# Swapping Side Chains on a Minibinder for Enoyl-CoA Hydratase

The target is enoyl-CoA hydratase from an unclassified member of the Desulfobacteraceae, and the binder is a 79-residue minibinder.

Target sequence: MGKIGLFPGFGAAWLYPRAMGVAKALELLFTGDLLEAEEAKEIGMVNKLASTEELEGVTMSLARKIADGPPIAIRLMKAQVYKGLGLDLATALDEAAFCESITLASKDHLEGITAFREKRKPSFEGN

Starting binder sequence: SNNDAAMAEVALMIQLTIFDAFDLVGGTGQAEKALDQLEPAMKKIRKVLRKSGGKVTPKVKKEIASLLRAFMRQVEDDQ

Computed backbone of the complex, before any changes:
């Protein structure tokens, strides 16, 4: 990409830092070096390599697992993962304690425990 | 290979879109609706990849990004 003086129009400047961190992202963008599939997996860019035929199934399976999860906890986990990129550890742990207190008080947490003890699928309502 | 890496980038785009979409839903019912909207988007993405013979070119990546943005707009509009 950088080898021909071209900015990558497909969004690599947004995608790469989120997948691999700023330092590696800038290295690849500036040098124009190719990211190999095994390197992408090793740096955590993707959880699984999927063929064209497998992509829909793998995607829908992942989406189903998230969809079945507790929305308050998932929303807080996503927010804290992104926020934590800019926090020191002590601050991140304080934030985690606050987020934990919110979810402990939720009706969804009680539903989660109850469904687990009853060996059934929980039904979360976001409260 | 270079195409395997490009497929990994597509998978990443899709995963991040899913994380953003399910951040918007507030419960099991809304989540099921988002799944119902995701399924046809993934079928369209599958068609794009089949039409290209499984080759992920910059044009293919842009088409997939457009389909993912359309999916996100549907989820946003239904909230």

Every structure here is a computed model, and every statement about binding is a computer's prediction, not a laboratory measurement.

## Trial 1: Valine in place of Glu9

Problem: Glu9 sits on the binder's helix 1. It rests against the target's Phe10, Tyr16 and Met45, and hydrogen-bonds to Tyr16. Comment on whether valine in place of Glu9 favours or disfavours binding to the target.

Solution: It does neither; predicted binding stays about the same, so the swap is not kept. Val9 touches only Phe10 and cannot make the side-chain hydrogen bond to Tyr16. Elsewhere, the binder's Arg50 picks up a salt bridge with the target's Glu53, while Met13, Leu16 and Lys61 each lose a contact. A likely reading is that a small greasy residue suits Phe10 well enough to offset the lost polar contact.

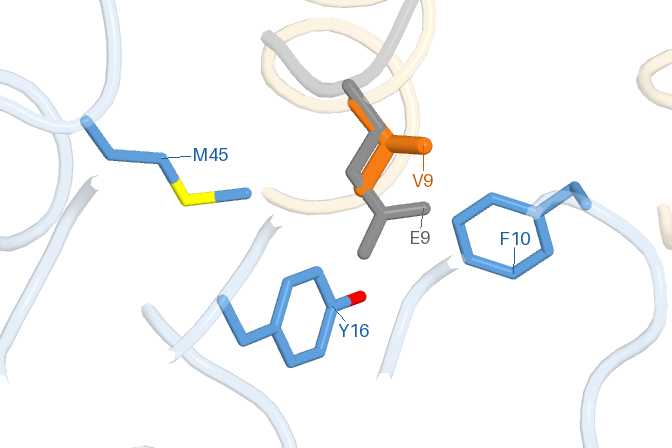
Valine in place of Glu9, with the target's Phe10, Tyr16 and Met45; the old side chain is gray, the new one orange and the target's residues blue. Each close-up shows one of several predicted models, with close polar atoms joined by dashes; a bond that most other predictions lack is treated as absent in the text.

## Trial 2: Phenylalanine in place of Asp4, tyrosine in place of Ala31

Problem: Two swaps arrive together. Asp4, near the start of helix 1, lies against the target's Ala37. Ala31, on helix 2, lies against the target's Ala67. Does the pair leave binding unchanged?

Solution: Yes, roughly unchanged, according to the prediction, and the best design so far stays as it is. Phe4 still meets Ala37, and Tyr31 keeps Ala67 while adding Pro71. Along helix 1, Met7 and Ala8 gain contacts, but Leu12 and Ile14 each lose one. The extra aromatic surface probably brings little net benefit, though the trial cannot say what either swap does alone.

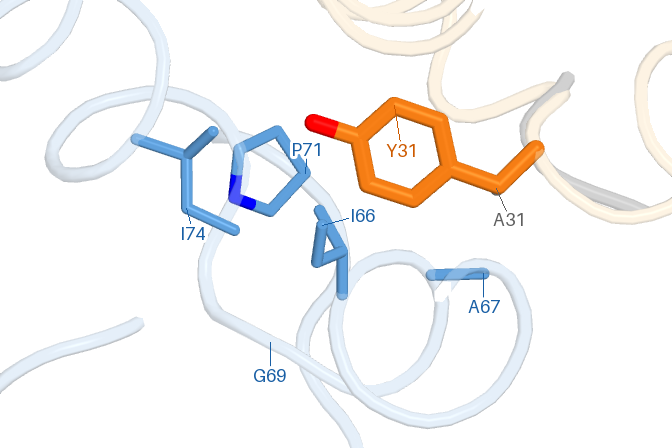
Tyrosine in place of Ala31, with the target's Ile66, Ala67, Gly69, Pro71 and Ile74.

## Trial 3: Phenylalanine in place of Leu16

Problem: Leu16 is on helix 1, where it meets the target's Trp14. If the variant with phenylalanine in place of Leu16 were made, would it lose grip on the target?

Solution: No, its grip is predicted to tighten, and this swap is carried forward. Phe16 keeps Trp14 and also reaches the target's Leu15, Arg18 and Tyr82. The binder's Arg50 gains a salt bridge with Glu53 as well. The likely reason is size and aromaticity: a larger, flat, greasy side chain covers more of a patch that itself includes aromatic residues.

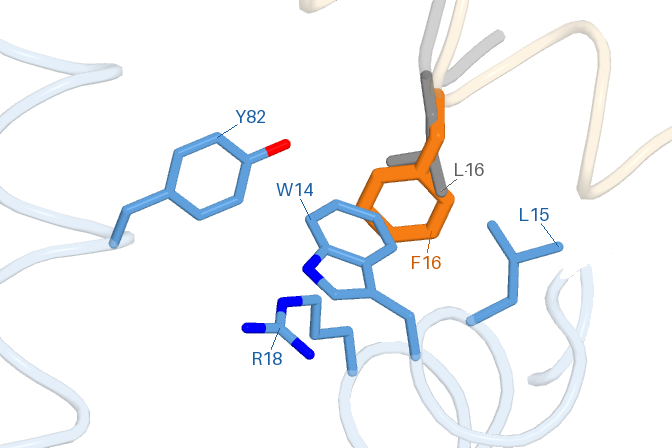
Phenylalanine in place of Leu16, with the target's Trp14, Leu15, Arg18 and Tyr82.

## Trial 4: Asparagine in place of Leu35

Problem: Leu35 is on helix 2 and nestles against the target's Ala63, Arg64 and Ala67. Where does the variant with asparagine in place of Leu35 land relative to the best design so far?

Solution: Far below it, by prediction, so Leu35 stays. Asn35 makes only slight contact with the target's Met60, Ala63 and Arg64, and loses Ala67. The binder's Ile18 also lets go of Thr59. Asparagine is polar and leucine is greasy, so the swap probably gives up hydrophobic packing without finding a polar partner in return.

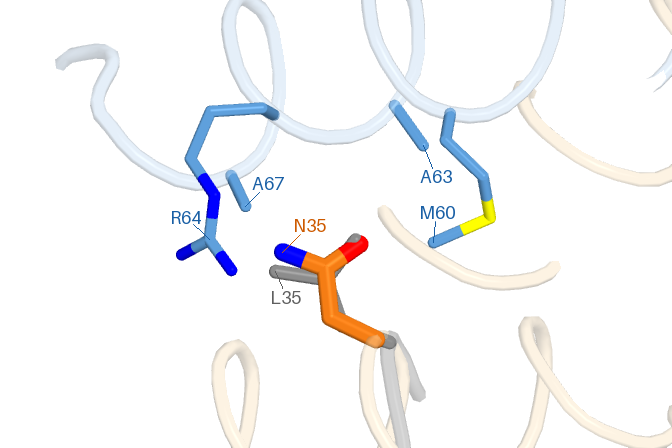
Asparagine in place of Leu35, with the target's Met60, Ala63, Arg64 and Ala67.

## Trial 5: Phenylalanine in place of Leu38

Problem: Leu38, one helical turn or so along from Leu35 on helix 2, sits against the target's Met60. What happens to binding if we go with phenylalanine here?

Solution: Nothing much; it is predicted to be roughly unchanged, and the swap is not kept. Phe38 holds on to Met60 and adds the target's Thr59 and Ala63. Meanwhile the binder's Met42 loses its contact with Leu55, and Glu39 no longer sits close to the like-charged Glu56. The wider reach of the ring may simply be offset by the contact lost next door.

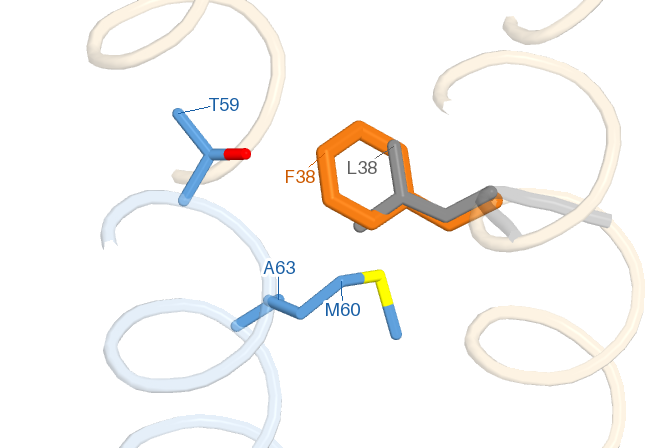
Phenylalanine in place of Leu38, with the target's Thr59, Met60 and Ala63.

## Trial 6: Aspartate in place of Met7, glutamine in place of Asp20

Problem: Both positions are on helix 1. Met7 grazes the target's Ala50, Ser51, Thr52 and Leu55, while Asp20 forms a salt bridge with the target's Lys78. We would like to know, if possible, whether the double variant should be considered a downgrade from the best design so far.

Solution: Yes, a downgrade, by prediction, and neither swap is kept. Asp7 has no lasting contact with the target, and Gln20 only brushes Lys78. Glutamine carries no charge, so the salt bridge cannot survive; aspartate also gives up methionine's greasy surface. Either loss could matter, and this trial does not separate them.

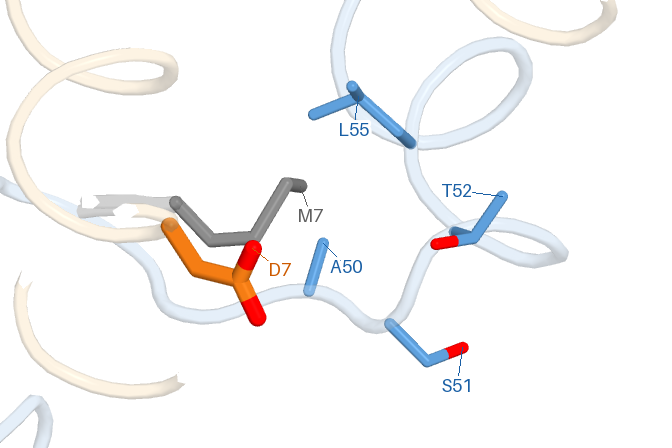
Aspartate in place of Met7, with the target's Ala50, Ser51, Thr52 and Leu55.

## Trial 7: Aspartate in place of Ala5

Problem: Ala5, early in helix 1, lies against the target's Leu35. Comment on whether aspartate in place of Ala5 favours or disfavours binding to the target.

Solution: It disfavours binding, the prediction says, and Ala5 is retained. On paper Asp5 gains: it keeps Leu35, touches the target's Glu36 and its side chain hydrogen-bonds to the backbone of Ala37. Yet the neighbouring Asp4 loses its own contact with Ala37. A plausible cause is charge, since the swap sets a negative side chain beside the negative Glu36.

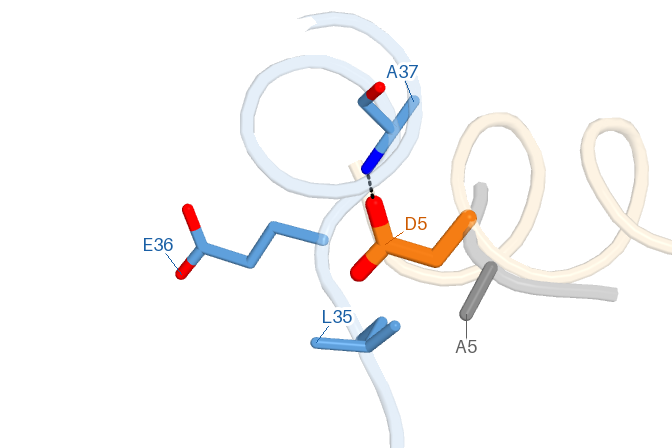
Aspartate in place of Ala5, with the target's Leu35, Glu36 and Ala37.

## Trial 8: Glutamate in place of Asp20, tryptophan in place of Leu35

Problem: Asp20 on helix 1 pairs with the target's Lys78 in a salt bridge. Leu35 on helix 2 packs against the target's Ala63, Arg64 and Ala67. Does making both swaps leave binding unchanged?

Solution: No, binding is predicted to go down, and the best design so far is untouched. Glu20 keeps the salt bridge and adds a hydrogen bond to the target's Tyr82. Trp35 meets Met60, Ala63 and Arg64 but loses Ala67, and the binder's Asp4 and Glu39 each drop a contact. Tryptophan may be too bulky for a place that leucine fills, though the two swaps are not tested apart.

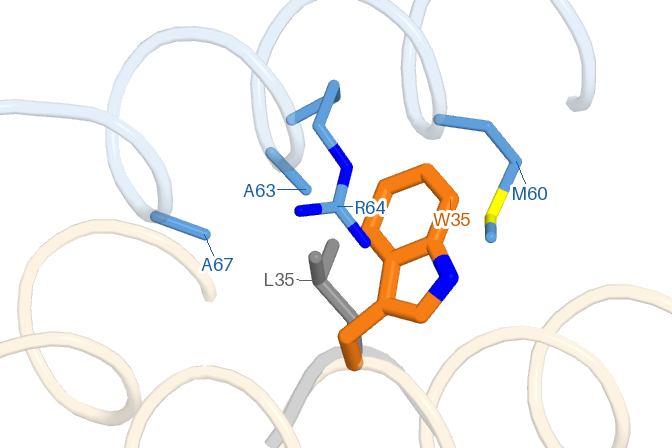
Tryptophan in place of Leu35, with the target's Met60, Ala63, Arg64 and Ala67.

## Trial 9: Glutamine in place of Glu9, alanine in place of Asp23

Problem: On helix 1, Glu9 touches the target's Phe10, Tyr16 and Met45 and hydrogen-bonds to Tyr16. Asp23, near the helix's far end, forms salt bridges with the target's Arg75 and Lys78. If this double variant were made, would it lose grip on the target?

Solution: No, its grip is predicted to tighten, and both swaps are carried forward. Gln9 stays against Phe10, and its side chain hydrogen-bonds to that residue's backbone. Ala23 still touches Lys78 but has no charge for a salt bridge. Further along, the binder's Gly26 and Thr28 gain backbone hydrogen bonds with the target's Gly126 and Phe124, and Thr28 also meets Ser123. These new contacts may outweigh the lost charge pairs, but the credit cannot be divided between the swaps.

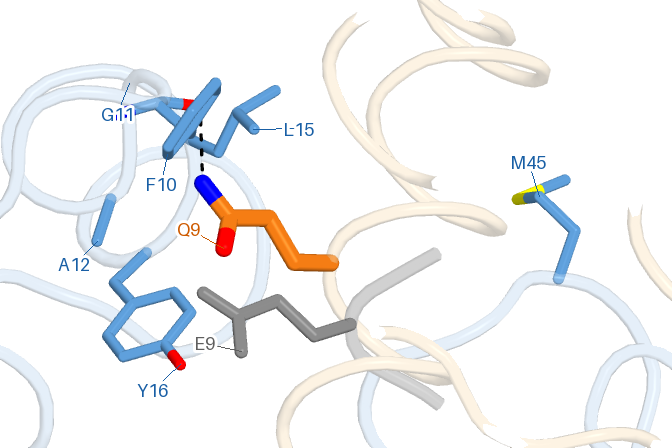
Glutamine in place of Glu9, with the target's Phe10, Gly11, Ala12, Leu15, Tyr16 and Met45.

## Trial 10: Aspartate in place of Asn2, methionine in place of Lys61

Problem: Asn2, at the start of helix 1, rests on the target's Leu34. Lys61, on helix 3, rests on the target's Phe10. Where does the variant with both swaps land relative to the best design so far?

Solution: On par, by prediction, so neither swap is adopted. Asp2 still meets Leu34 and Met61 still meets Phe10. With the same partners kept at both positions, a flat result is what one would expect.

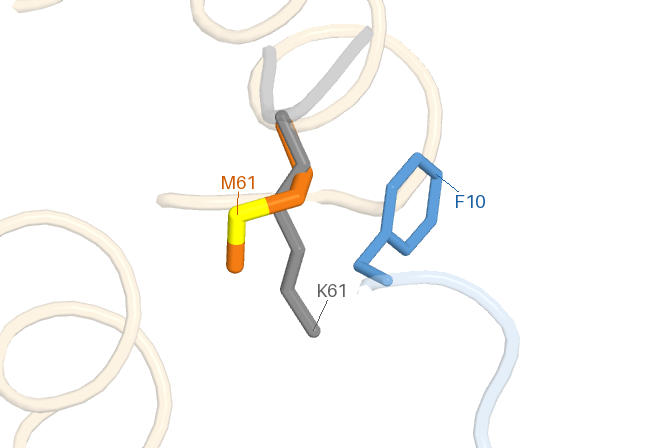
Methionine in place of Lys61, with the target's Phe10.

## Trial 11: Tyrosine in place of Gly54

Problem: Gly54 lies in the loop between helices 2 and 3 and only just reaches the target's Thr52. What happens to binding if we go with tyrosine?

Solution: Binding gets much weaker in the prediction, and Gly54 stays. Tyr54 does pack against Thr52, and the binder's Met7, Ile18 and Asp20 gain contacts too. Against that, the contacts of Gly26 and Thr28 with the target's Ser123, Phe124 and Gly126 all vanish. Perhaps a bulky side chain in place of glycine shifts how the binder sits, at the cost of that distant edge.

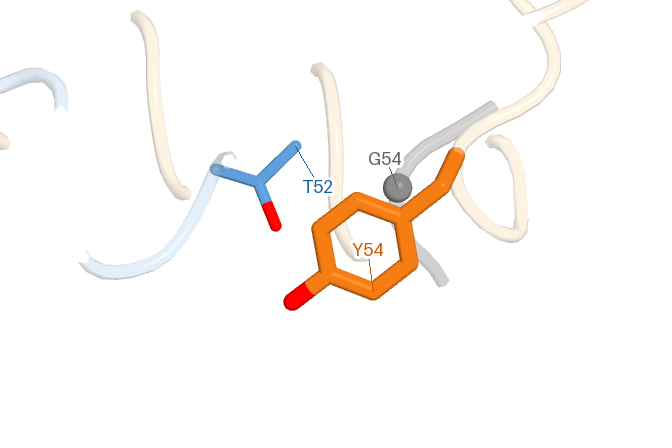
Tyrosine in place of Gly54, with the target's Thr52.

## Trial 12: Lysine in place of Gly26, methionine in place of Lys61

Problem: Gly26, in the loop between helices 1 and 2, shares a backbone-to-backbone hydrogen bond with the target's Gly126. Lys61 on helix 3 touches the target's Phe10. We would like to know, if possible, whether this double variant should be considered a downgrade from the best design so far.

Solution: No, essentially a lateral move, as predicted, and it is not kept. Lys26 retains the hydrogen bond with Gly126, which makes sense because the backbone supplies it, not the side chain. Met61 stays on Phe10.

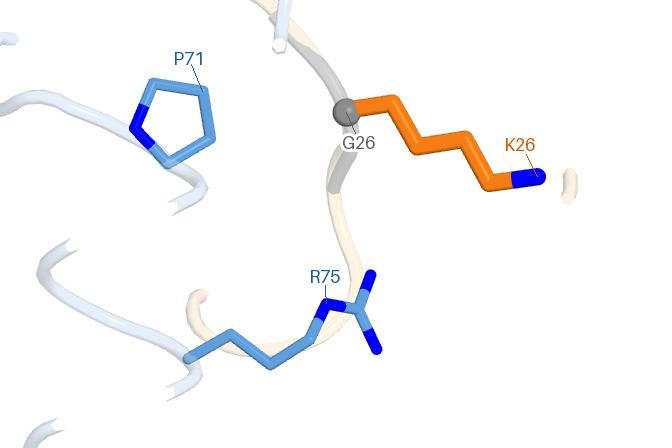
Lysine in place of Gly26, with the target's Pro71 and Arg75.

## Trial 13: Methionine in place of Lys61

Problem: Here the helix 3 swap stands alone. Lys61 lies against the target's Phe10. Comment on whether methionine in its place favours or disfavours binding to the target.

Solution: It does neither; the predicted binding is about level, and Lys61 remains. Met61 keeps Phe10, and the backbone of the binder's Ala23 gains a hydrogen bond to the target's Arg75. Both side chains are long enough to lie along Phe10, so the lysine's charge probably counts for little here.

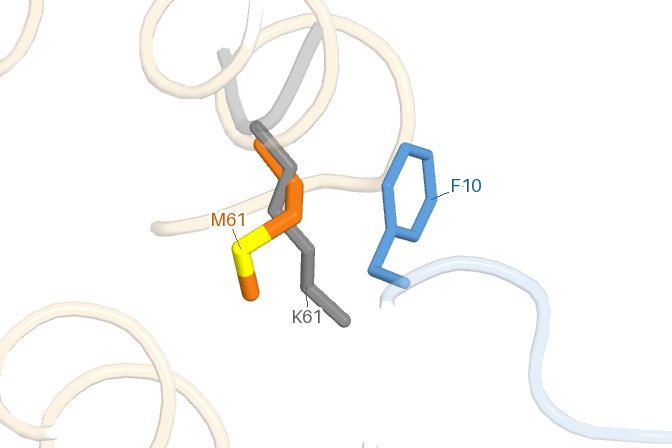
Methionine in place of Lys61 as a single swap, with the target's Phe10.

## Trial 14: Arginine in place of Lys62

Problem: Lys62, next along helix 3, also touches the target's Phe10. Does arginine in place of Lys62 leave binding unchanged?

Solution: Yes, about unchanged, on the model's estimate, and Lys62 is kept. Arg62 makes no lasting contact with the target. Since losing the touch on Phe10 costs nothing noticeable, that contact is probably a minor one.

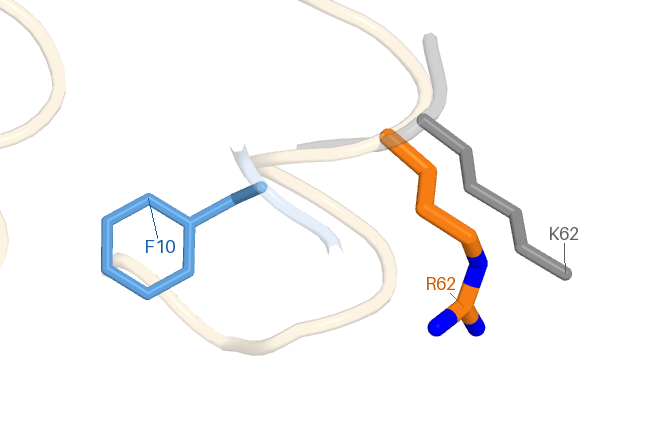
Arginine in place of Lys62, with the target's Phe10.

## Trial 15: Valine in place of Phe19, lysine in place of Gly26

Problem: Phe19 on helix 1 packs against the target's Ile66. Gly26, in the loop after it, has its backbone hydrogen bond with the target's Gly126. If the variant with both swaps were made, would it lose grip on the target?

Solution: Yes, its grip is predicted to loosen, and neither swap is kept. Val19 leaves Ile66 and touches Lys78 instead, while Lys26 keeps its hydrogen bond. The binder's Ala23 gains a backbone hydrogen bond to Arg75, but Thr28 loses Ser123. Lysine at 26 looks harmless in trial 12, so suspicion falls on valine, which is smaller than phenylalanine and covers less greasy surface.

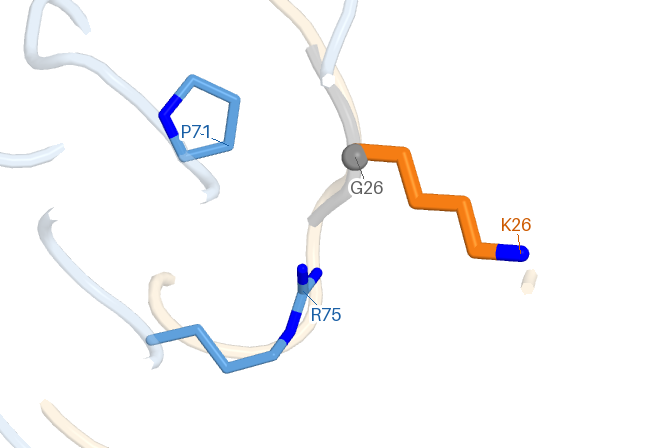
Lysine in place of Gly26, tried alongside valine in place of Phe19, with the target's Pro71 and Arg75.

## Trial 16: Isoleucine in place of Phe16, glutamate in place of Pro58

Problem: Phe16, on helix 1, packs against the target's Trp14, Leu15 and Arg18. Pro58, on helix 3, barely reaches the target's Phe10. Where does the variant with both swaps land relative to the best design so far?

Solution: Below it, by prediction, so both original residues stay. Ile16 keeps only Leu15, and Glu58 has no lasting contact. The binder's Asp4 and Lys61 also lose their touches on Ala37 and Phe10. The smaller, non-aromatic isoleucine is a likely contributor, in line with trial 3, but the part played by Glu58 remains open.

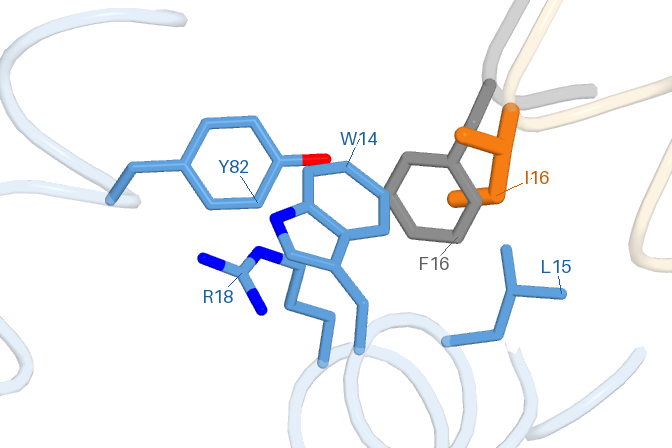
Isoleucine in place of Phe16, with the target's Trp14, Leu15, Arg18 and Tyr82.

## The best design overall

The overall best is the design that emerges from trial 9. It differs from the start by three swaps: phenylalanine in place of Leu16, glutamine in place of Glu9 and alanine in place of Asp23. It is predicted to bind far better than the starting design.

Final binder sequence: SNNDAAMAQVALMIQFTIFDAFALVGGTGQAEKALDQLEPAMKKIRKVLRKSGGKVTPKVKKEIASLLRAFMRQVEDDQ

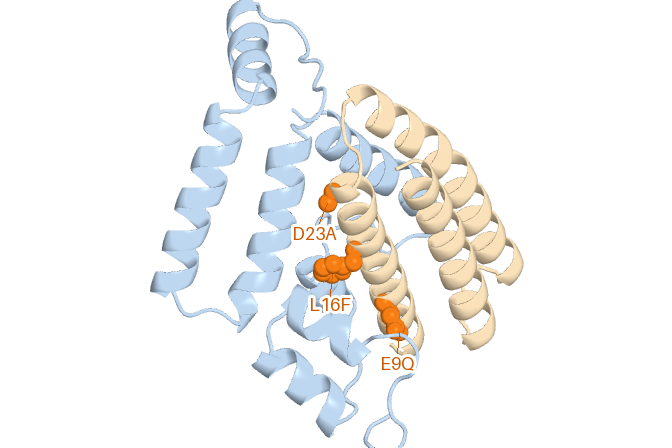
The whole final complex, with the target in pale blue, the binder in pale orange and the side chains that differ from the start as orange spheres.

## What this target wants from a binder

The predictions favor a greasy core shared by helices 1 and 2. Position 16 wants a large aromatic side chain against the target's Trp14, Leu15 and Arg18: phenylalanine beats leucine there, and isoleucine does worse in company with another swap. Position 35 wants leucine; polar asparagine is very costly, and bulky tryptophan also appears in a weaker pair. Phenylalanine at 19 seems worth keeping against Ile66, while position 38 accepts leucine or phenylalanine.

Charge needs more care. Asp20 pairs with Lys78, and the variant that removes this charge does worse, though Met7 changes with it. Keeping the salt bridge with glutamate does not rescue the pair containing Trp35. Position 9 tolerates valine, and glutamine there belongs to a winning pair with Ala23, so neither original acid looks essential. A new negative charge at position 5, near Glu36, is best avoided.

Leave Gly54 small. Positions 61 and 62 on helix 3 appear forgiving, as does Gly26, whose hydrogen bond comes from its backbone. They are sensible places for changes made for other reasons, while the greasy contacts of helices 1 and 2 deserve protection.